# Mutating a minibinder against nucleoside diphosphate kinase

The starting design is a 69-residue minibinder that lays two helices against nucleoside diphosphate kinase from Treponema pallidum. All structures and binding effects here are computed predictions, not experimental measurements.

Target: MAFETTFVMLKPGVLQRRLVGEVLSRFERKGLVLTALRLLCVDTATAELHYAEHREKPFYPSLIAYITSAPVVALAFKGENAISLVRTLCGSTRVEHAQPGTIRGDFALRTTTNIVHASDSPESAARELALYFSAQDFVEWRDGNYDFF

Starting design: GHASLRTLQRLAAMIRRKRSAVRADPDAGSRRSQNLLEILRVALASLRRSMAEARAEIARGGDGSSSHQ

In silico complex, binder last:
Amino acid sequence: MAFETTFVMLKPGVLQRRLVGEVLSRFERKGLVLTALRLLCVDTATAELHYAEHREKPFYPSLIAYITSAPVVALAFKGENAISLVRTLCGSTRVEHAQPGTIRGDFALRTTTNIVHASDSPESAARELALYFSAQDFVEWRDGNYDFF
Amino acid sequence: GHASLRTLQRLAAMIRRKRSAVRADPDAGSRRSQNLLEILRVALASLRRSMAEARAEIARGGDGSSSHQ
Repeated sequence: MAFETTFVMLKPGVLQRRLVGEVLSRFERKGLVLTALRLLCVDTATAELHYAEHREKPFYPSLIAYITSAPVVALAFKGENAISLVRTLCGSTRVEHAQPGTIRGDFALRTTTNIVHASDSPESAARELALYFSAQDFVEWRDGNYDFF
Repeated sequence: GHASLRTLQRLAAMIRRKRSAVRADPDAGSRRSQNLLEILRVALASLRRSMAEARAEIARGGDGSSSHQ
């Protein structure tokens, strides 16, 4: 069991829909530890670096337009198997496959605006965390209750 | 292709600059700085592999035993 830090982004629209608290509570209730949080606008250059590995995909221009269209919340969550667990909580990226009880299953109507991004590997988590956060953004705090989850 | 390599190089350069800034900070020995340095190390290792693959692809196309040459 790997103790990991993963990256999560609440995509454009989540602020307007007032879903920030709901989505954050899903990760916290699972026992994941919030270690960084930024409210920001993603510029095109940063979005291109974030999705560099998808540059040749047909959906890429729409993805860049979406991510840069409104403010987002960038998050770092730490925990055992955090990368896999966060993706499970998010549900399928295709909304017709996203199970009820997952973030996308409960709140995403359209695959193209599917409200949340989560790193899919330790390597992508490291790159995405490095892209969005500086050392000053991370807070170490003692989770006295971690063993009860 | 070439655009993919350029983009990966830009990301690696940004991460190297961030690494240098963390190392130069008076707080460089702190746990949060050490944790970030480890994140940056993993990111750079991953990018090095991706860039090597991109360079090999370009070299195969540029050194062409390809039929379009």

On binder helix 1, T7, L11, M14 and I15 rest against target A52, L49, L131 and A130, respectively, while binder K18 hydrogen-bonds to the target backbone. Helix 2 runs from target E140 past A130 and A126 to E123, which forms a salt bridge with binder R49. Each variant is compared with the parent sequence, the best design so far.

## L to T at position 47

Predicted binding after L to T at position 47 is worse than that of the parent sequence. Binder L47 lies against target R127, whose long side chain the shorter, polar threonine may cover poorly. The variant has no reliable placement, so this is an inference.

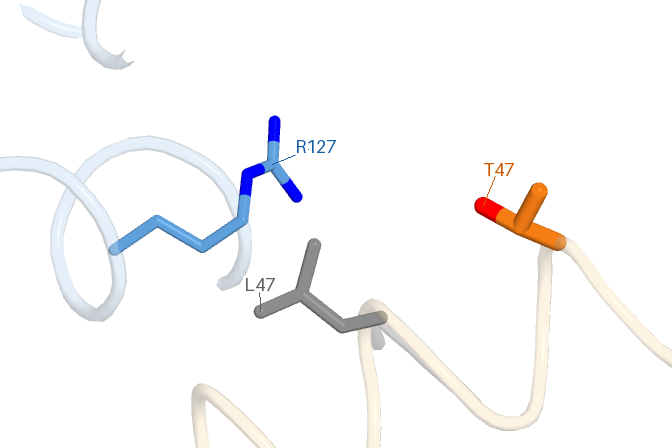
L to T at position 47 on the parent's pose near target R127, with the old side chain gray, the new orange and the target blue. The close-ups each come from a single predicted structure, whose polar contacts are dashed; the text follows the consensus of the predictions, so the two can differ.

## R to K at position 31, A to F at position 43

If R to K at position 31 and A to F at position 43 are introduced, binding is expected to weaken. Binder R31 touches target E140, and binder A43 sits against target A126 and R127. A ring may not fit in alanine's space, but the new contacts are uncertain and neither mutation is isolated.

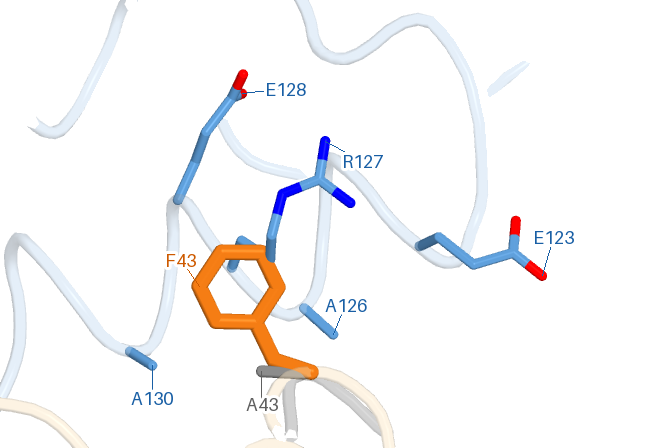
A to F at position 43 on the parent's pose, near target A126 and R127.

## I to T at position 39, S to N at position 46

Think of I to T at position 39 with S to N at position 46 as a predicted downgrade. Binder I39 meets target A126 and L129, while binder S46 hydrogen-bonds to target R127. No dependable pose emerges; lost nonpolar surface or a disturbed hydrogen bond could be responsible.

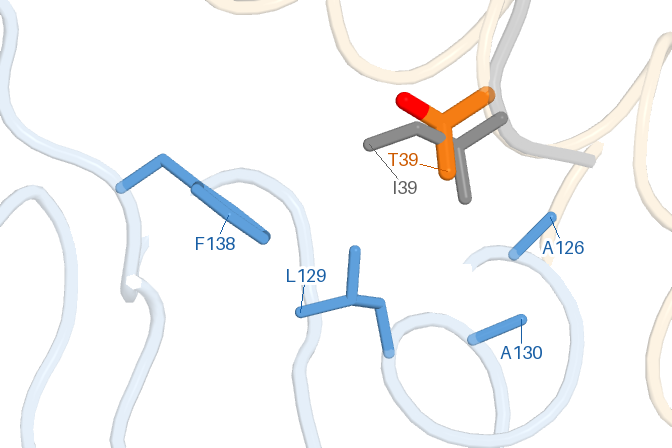
I to T at position 39, near target A126 and L129.

## I to Q at position 15

Modelled binding after I to Q at position 15 is worse than the parent's. Binder I15 covers target A130, a nonpolar contact that this parent may depend on. Where glutamine would sit is unresolved.

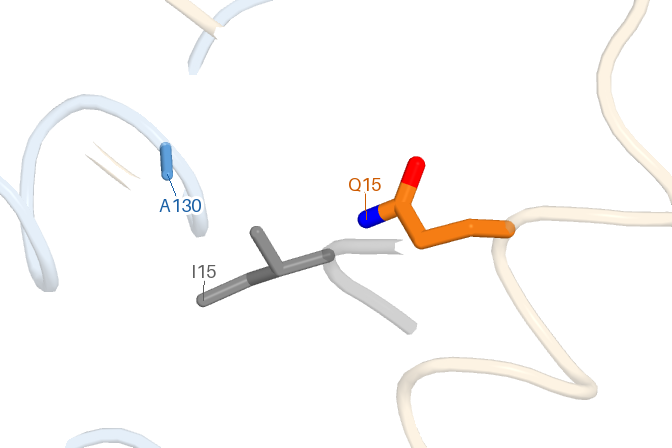
I to Q at position 15 on the parent's pose, near target A130.

## T to V at position 7, K to Y at position 18

With T to V at position 7 and K to Y at position 18, binding is predicted to weaken. Binder T7 touches target A52, and binder K18 donates hydrogen bonds to the backbone of target A130 and F133. Tyrosine probably cannot reproduce that arrangement, though the pose is uncertain and valine may also contribute.

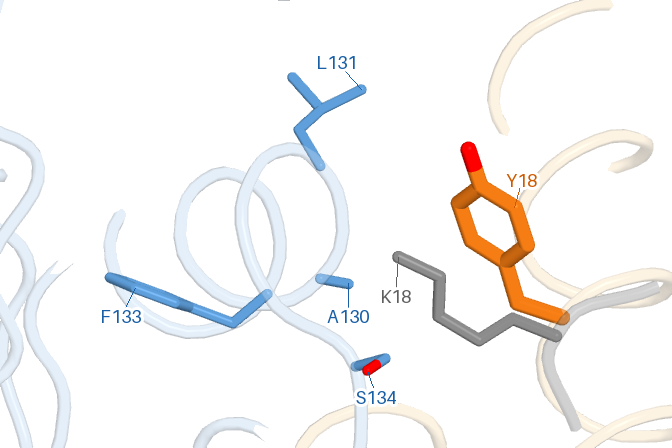
K to Y at position 18, near target A130 and F133.

## A to W at position 3, K to Q at position 18

A to W at position 3 with K to Q at position 18 amounts to a computed downgrade. Binder A3 has no lasting target contact, and the variant cannot be placed reliably. Shorter, neutral glutamine may miss lysine's backbone partners, or tryptophan's bulk may interfere.

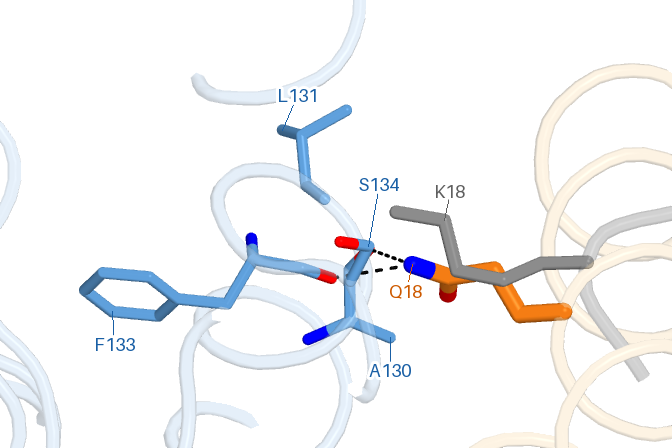
K to Q at position 18, near target A130 and F133.

## S to R at position 4, M to L at position 14

Predicted binding after S to R at position 4 and M to L at position 14 is far better than the parent's. Binder S4 has no steady partner, whereas R4 forms a salt bridge with target E53 and a backbone hydrogen bond with target E56. Binder G1 and A3 also gain backbone hydrogen bonds to that glutamate.

Binder L14 only grazes target L49, A130 and L131. Anchoring the binder's N-terminus on an acidic loop therefore seems the likelier explanation, although the mutations are not separated. Both are carried forward.

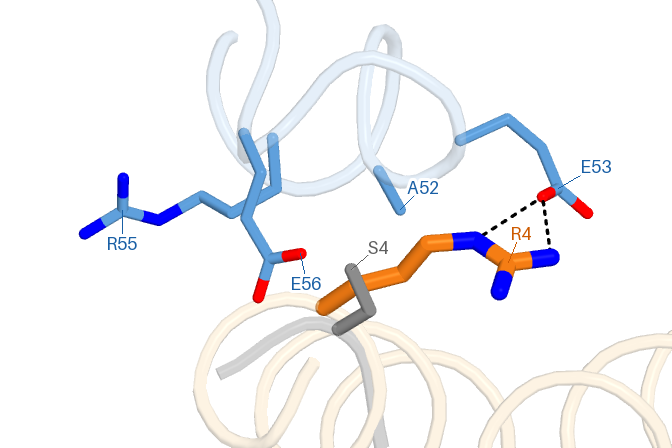
S to R at position 4, near target E53 and E56.

## L to I at position 11

If L to I at position 11 is introduced, binding is expected to weaken greatly. Binder L11 rests on target L49, and its replacement leaves no trustworthy pose. The two side chains are equal in size, so isoleucine's branch near the backbone probably spoils the fit.

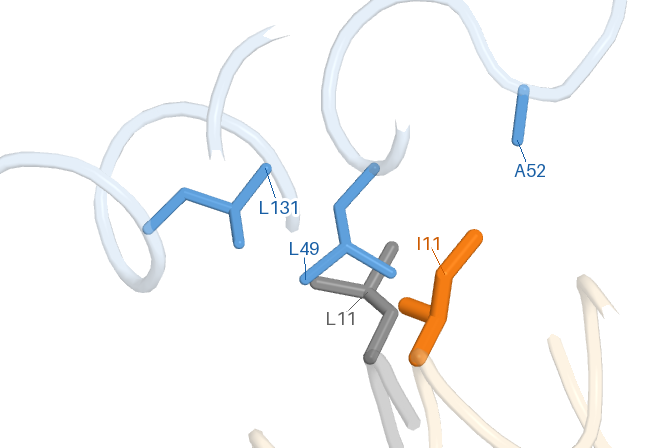
L to I at position 11, near target L49 and L131.

## A to R at position 43

Think of A to R at position 43 as a large predicted downgrade. Binder A43 nestles against target A126 and R127, where arginine would add bulk and like charge. Its placement is unresolved, but together with the phenylalanine variant, it suggests that space here is tight.

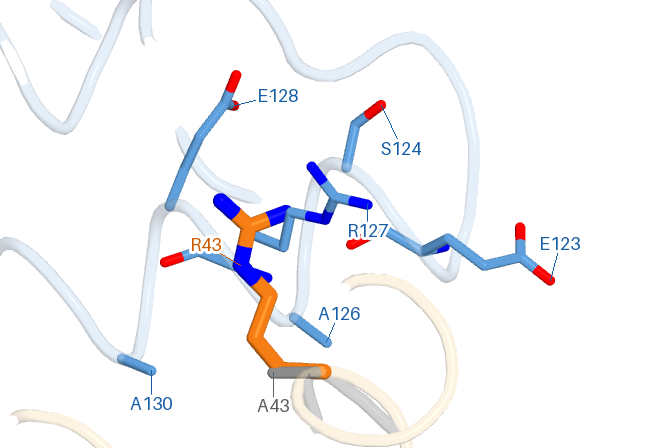
A to R at position 43 on the parent's pose, near target A126 and R127.

## A to I at position 3, K to R at position 18

Computed binding after A to I at position 3 and K to R at position 18 is far worse than the parent's. Binder R18 keeps lysine's hydrogen bonds to the backbone of target A130, L131 and F133, but binder residue 3 shifts from target R55 and E56 to A52 and E53.

The backbone hydrogen bonds to target E56 disappear, and binder R4 loses its salt bridge and approaches the positive target R55. This points to a dislodged N-terminus without excluding a cost at position 18.

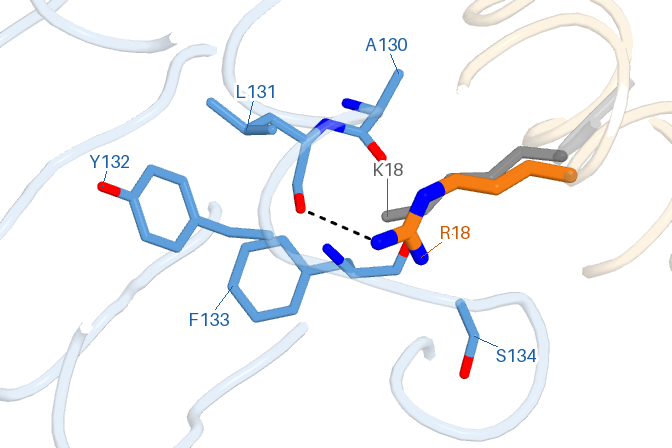
K to R at position 18, near target A130, L131 and F133.

## S to H at position 46, L to R at position 47

If S to H at position 46 and L to R at position 47 are introduced, predicted binding falls sharply. Binder S46 and L47 both contact target R127. With no reliable pose, crowding by histidine and repulsion between arginines both remain plausible.

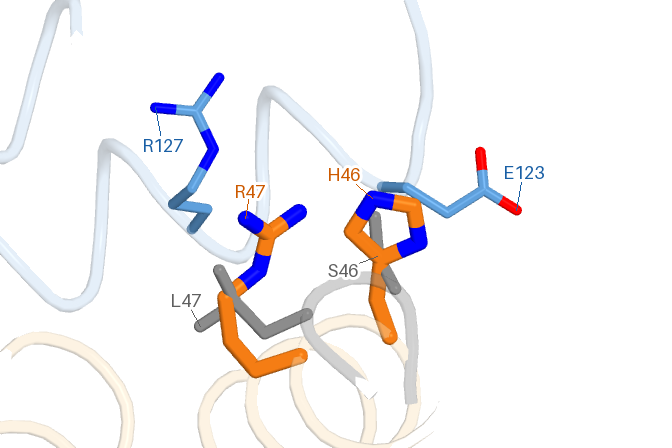
S to H at position 46 and L to R at position 47, near target E123 and R127.

## L to F at position 36

Think of L to F at position 36 as a predicted upgrade. Binder L36 touches only target A135, whereas F36 also reaches target A130, F133, S134 and F138. The broad ring appears to cover this largely nonpolar patch more fully, and the mutation joins the parent sequence.

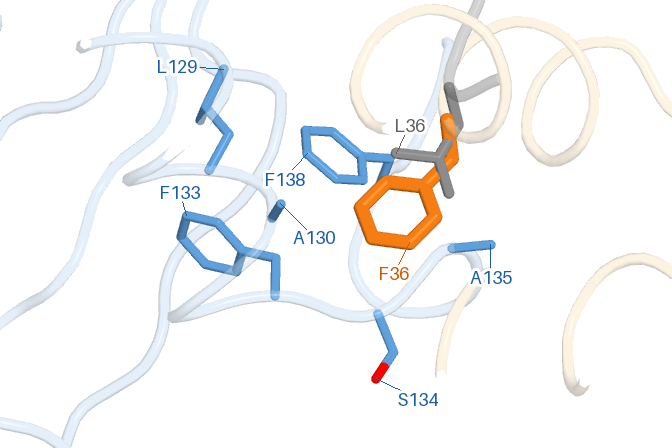
L to F at position 36, near target F133, A135 and F138.

## I to Q at position 15

Predicted binding after I to Q at position 15 is on par with that of the current parent. Binder Q15 keeps the contact with target A130 and adds a hydrogen bond to the backbone of target R127. The same mutation sets back the starting design, so a better anchored interface may be more forgiving. The parent retains isoleucine.

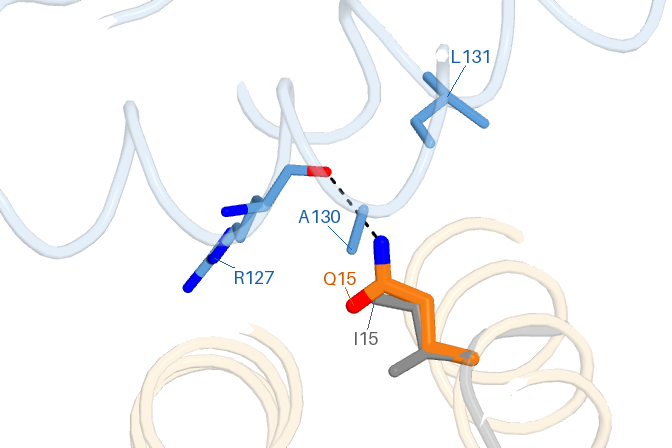
I to Q at position 15, near target R127 and A130.

## I to L at position 39

If I to L at position 39 is introduced, binding is expected to stay about the same. Binder L39 keeps target L129 but loses A126, while binder L14 settles against target L131. These small changes may offset each other, and the mutation is not kept.

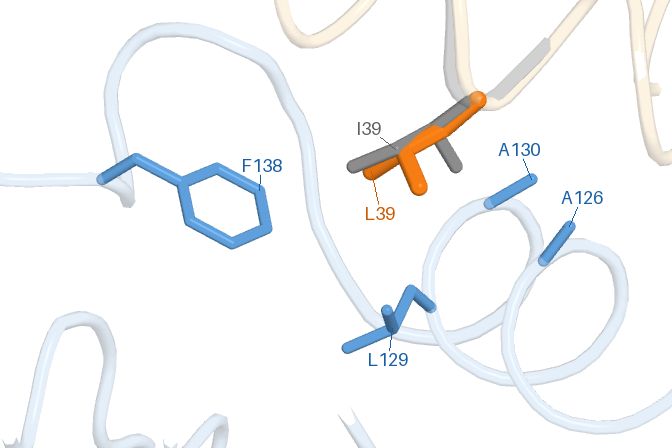
I to L at position 39, near target A126 and L129.

## S to D at position 46

Think of S to D at position 46 as neutral for modelled binding. The hydrogen bond to target R127 becomes a salt bridge, but aspartate also lies against the negative target E123, which may cancel the benefit. Serine stays.

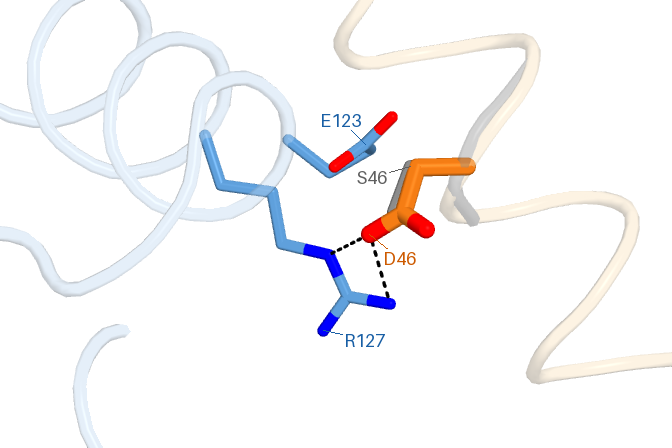
S to D at position 46, near target E123 and R127.

## R to Q at position 32

Computed binding after R to Q at position 32 roughly matches the parent's. Either side chain merely brushes the target around A135 and F138, suggesting that little is at stake here. The parent sequence is unchanged.

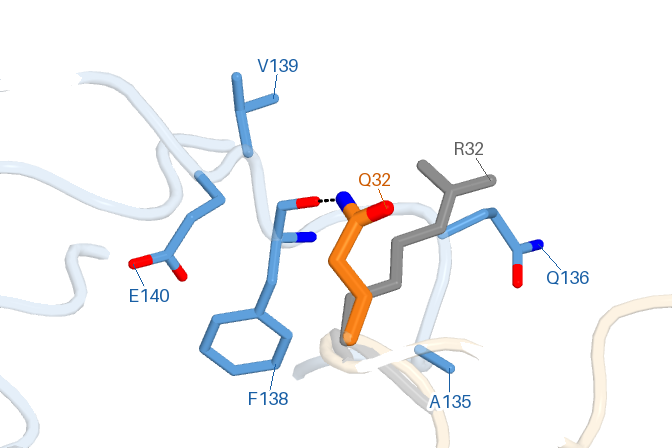
R to Q at position 32, near target A135 and F138.

## A to L at position 3, F to W at position 36

With A to L at position 3 and F to W at position 36, binding is predicted to weaken greatly. Binder A3 sits against target R55 and E56, and binder F36 against the patch around target F133. Either larger residue could overfill its site, but there is no dependable pose to show which.

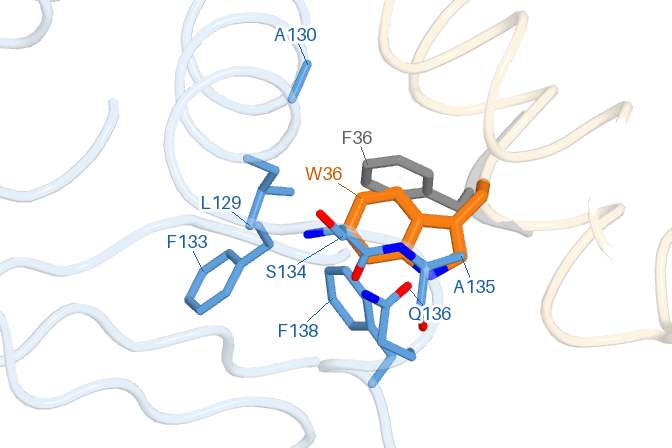
F to W at position 36 on the parent's pose, near target F133 and F138.

## R to N at position 4, F to L at position 36

Think of R to N at position 4 with F to L at position 36 as a predicted downgrade. Binder N4 still touches target E56 but lacks the salt bridge to target E53, while binder L36 reaches only target A135. Binder A3 also loses its hold on target E56. Losses at both sites probably contribute.

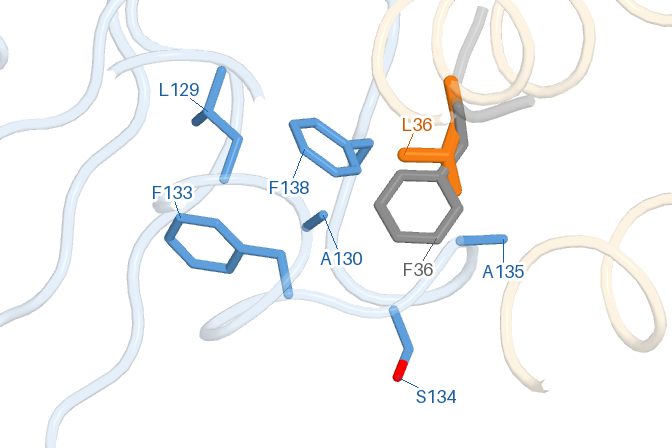
F to L at position 36, near target A135 and F138.

## What the target wants from a binder

The best design carries S to R at position 4, M to L at position 14 and L to F at position 36. Its interface is confidently modelled, and its predicted binding is far better than that of the start.

Final design: GHARLRTLQRLAALIRRKRSAVRADPDAGSRRSQNFLEILRVALASLRRSMAEARAEIARGGDGSSSHQ

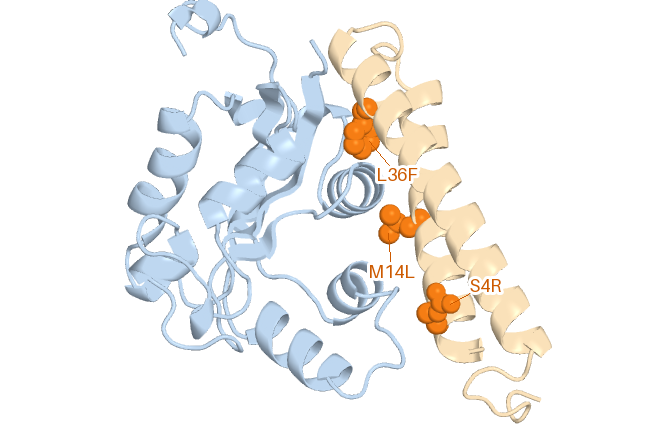
The final complex, with the target pale blue, the binder pale orange and side chains that differ from the start as orange spheres.

On binder helix 1, the predictions favor a small residue at position 3 and arginine at 4 against target E53 and E56, with leucine at 14 tested only alongside that arginine. They also favor leucine at 11 against target L49 and L131, and lysine at 18 to bond with the target backbone. On helix 2, they favor phenylalanine at 36 by target F133 and F138, isoleucine or leucine at 39 by target L129, and alanine at 43 and leucine at 47 along target R127.

With those in place, the binder tolerates glutamine at 15 or 32, or aspartate at 46, without predicted gain. The clearest things to avoid are isoleucine at 11, arginine at 43 and threonine at 47. Paired mutations also argue, less directly, against bulk at 3, replacing lysine at 18 and tryptophan at 36.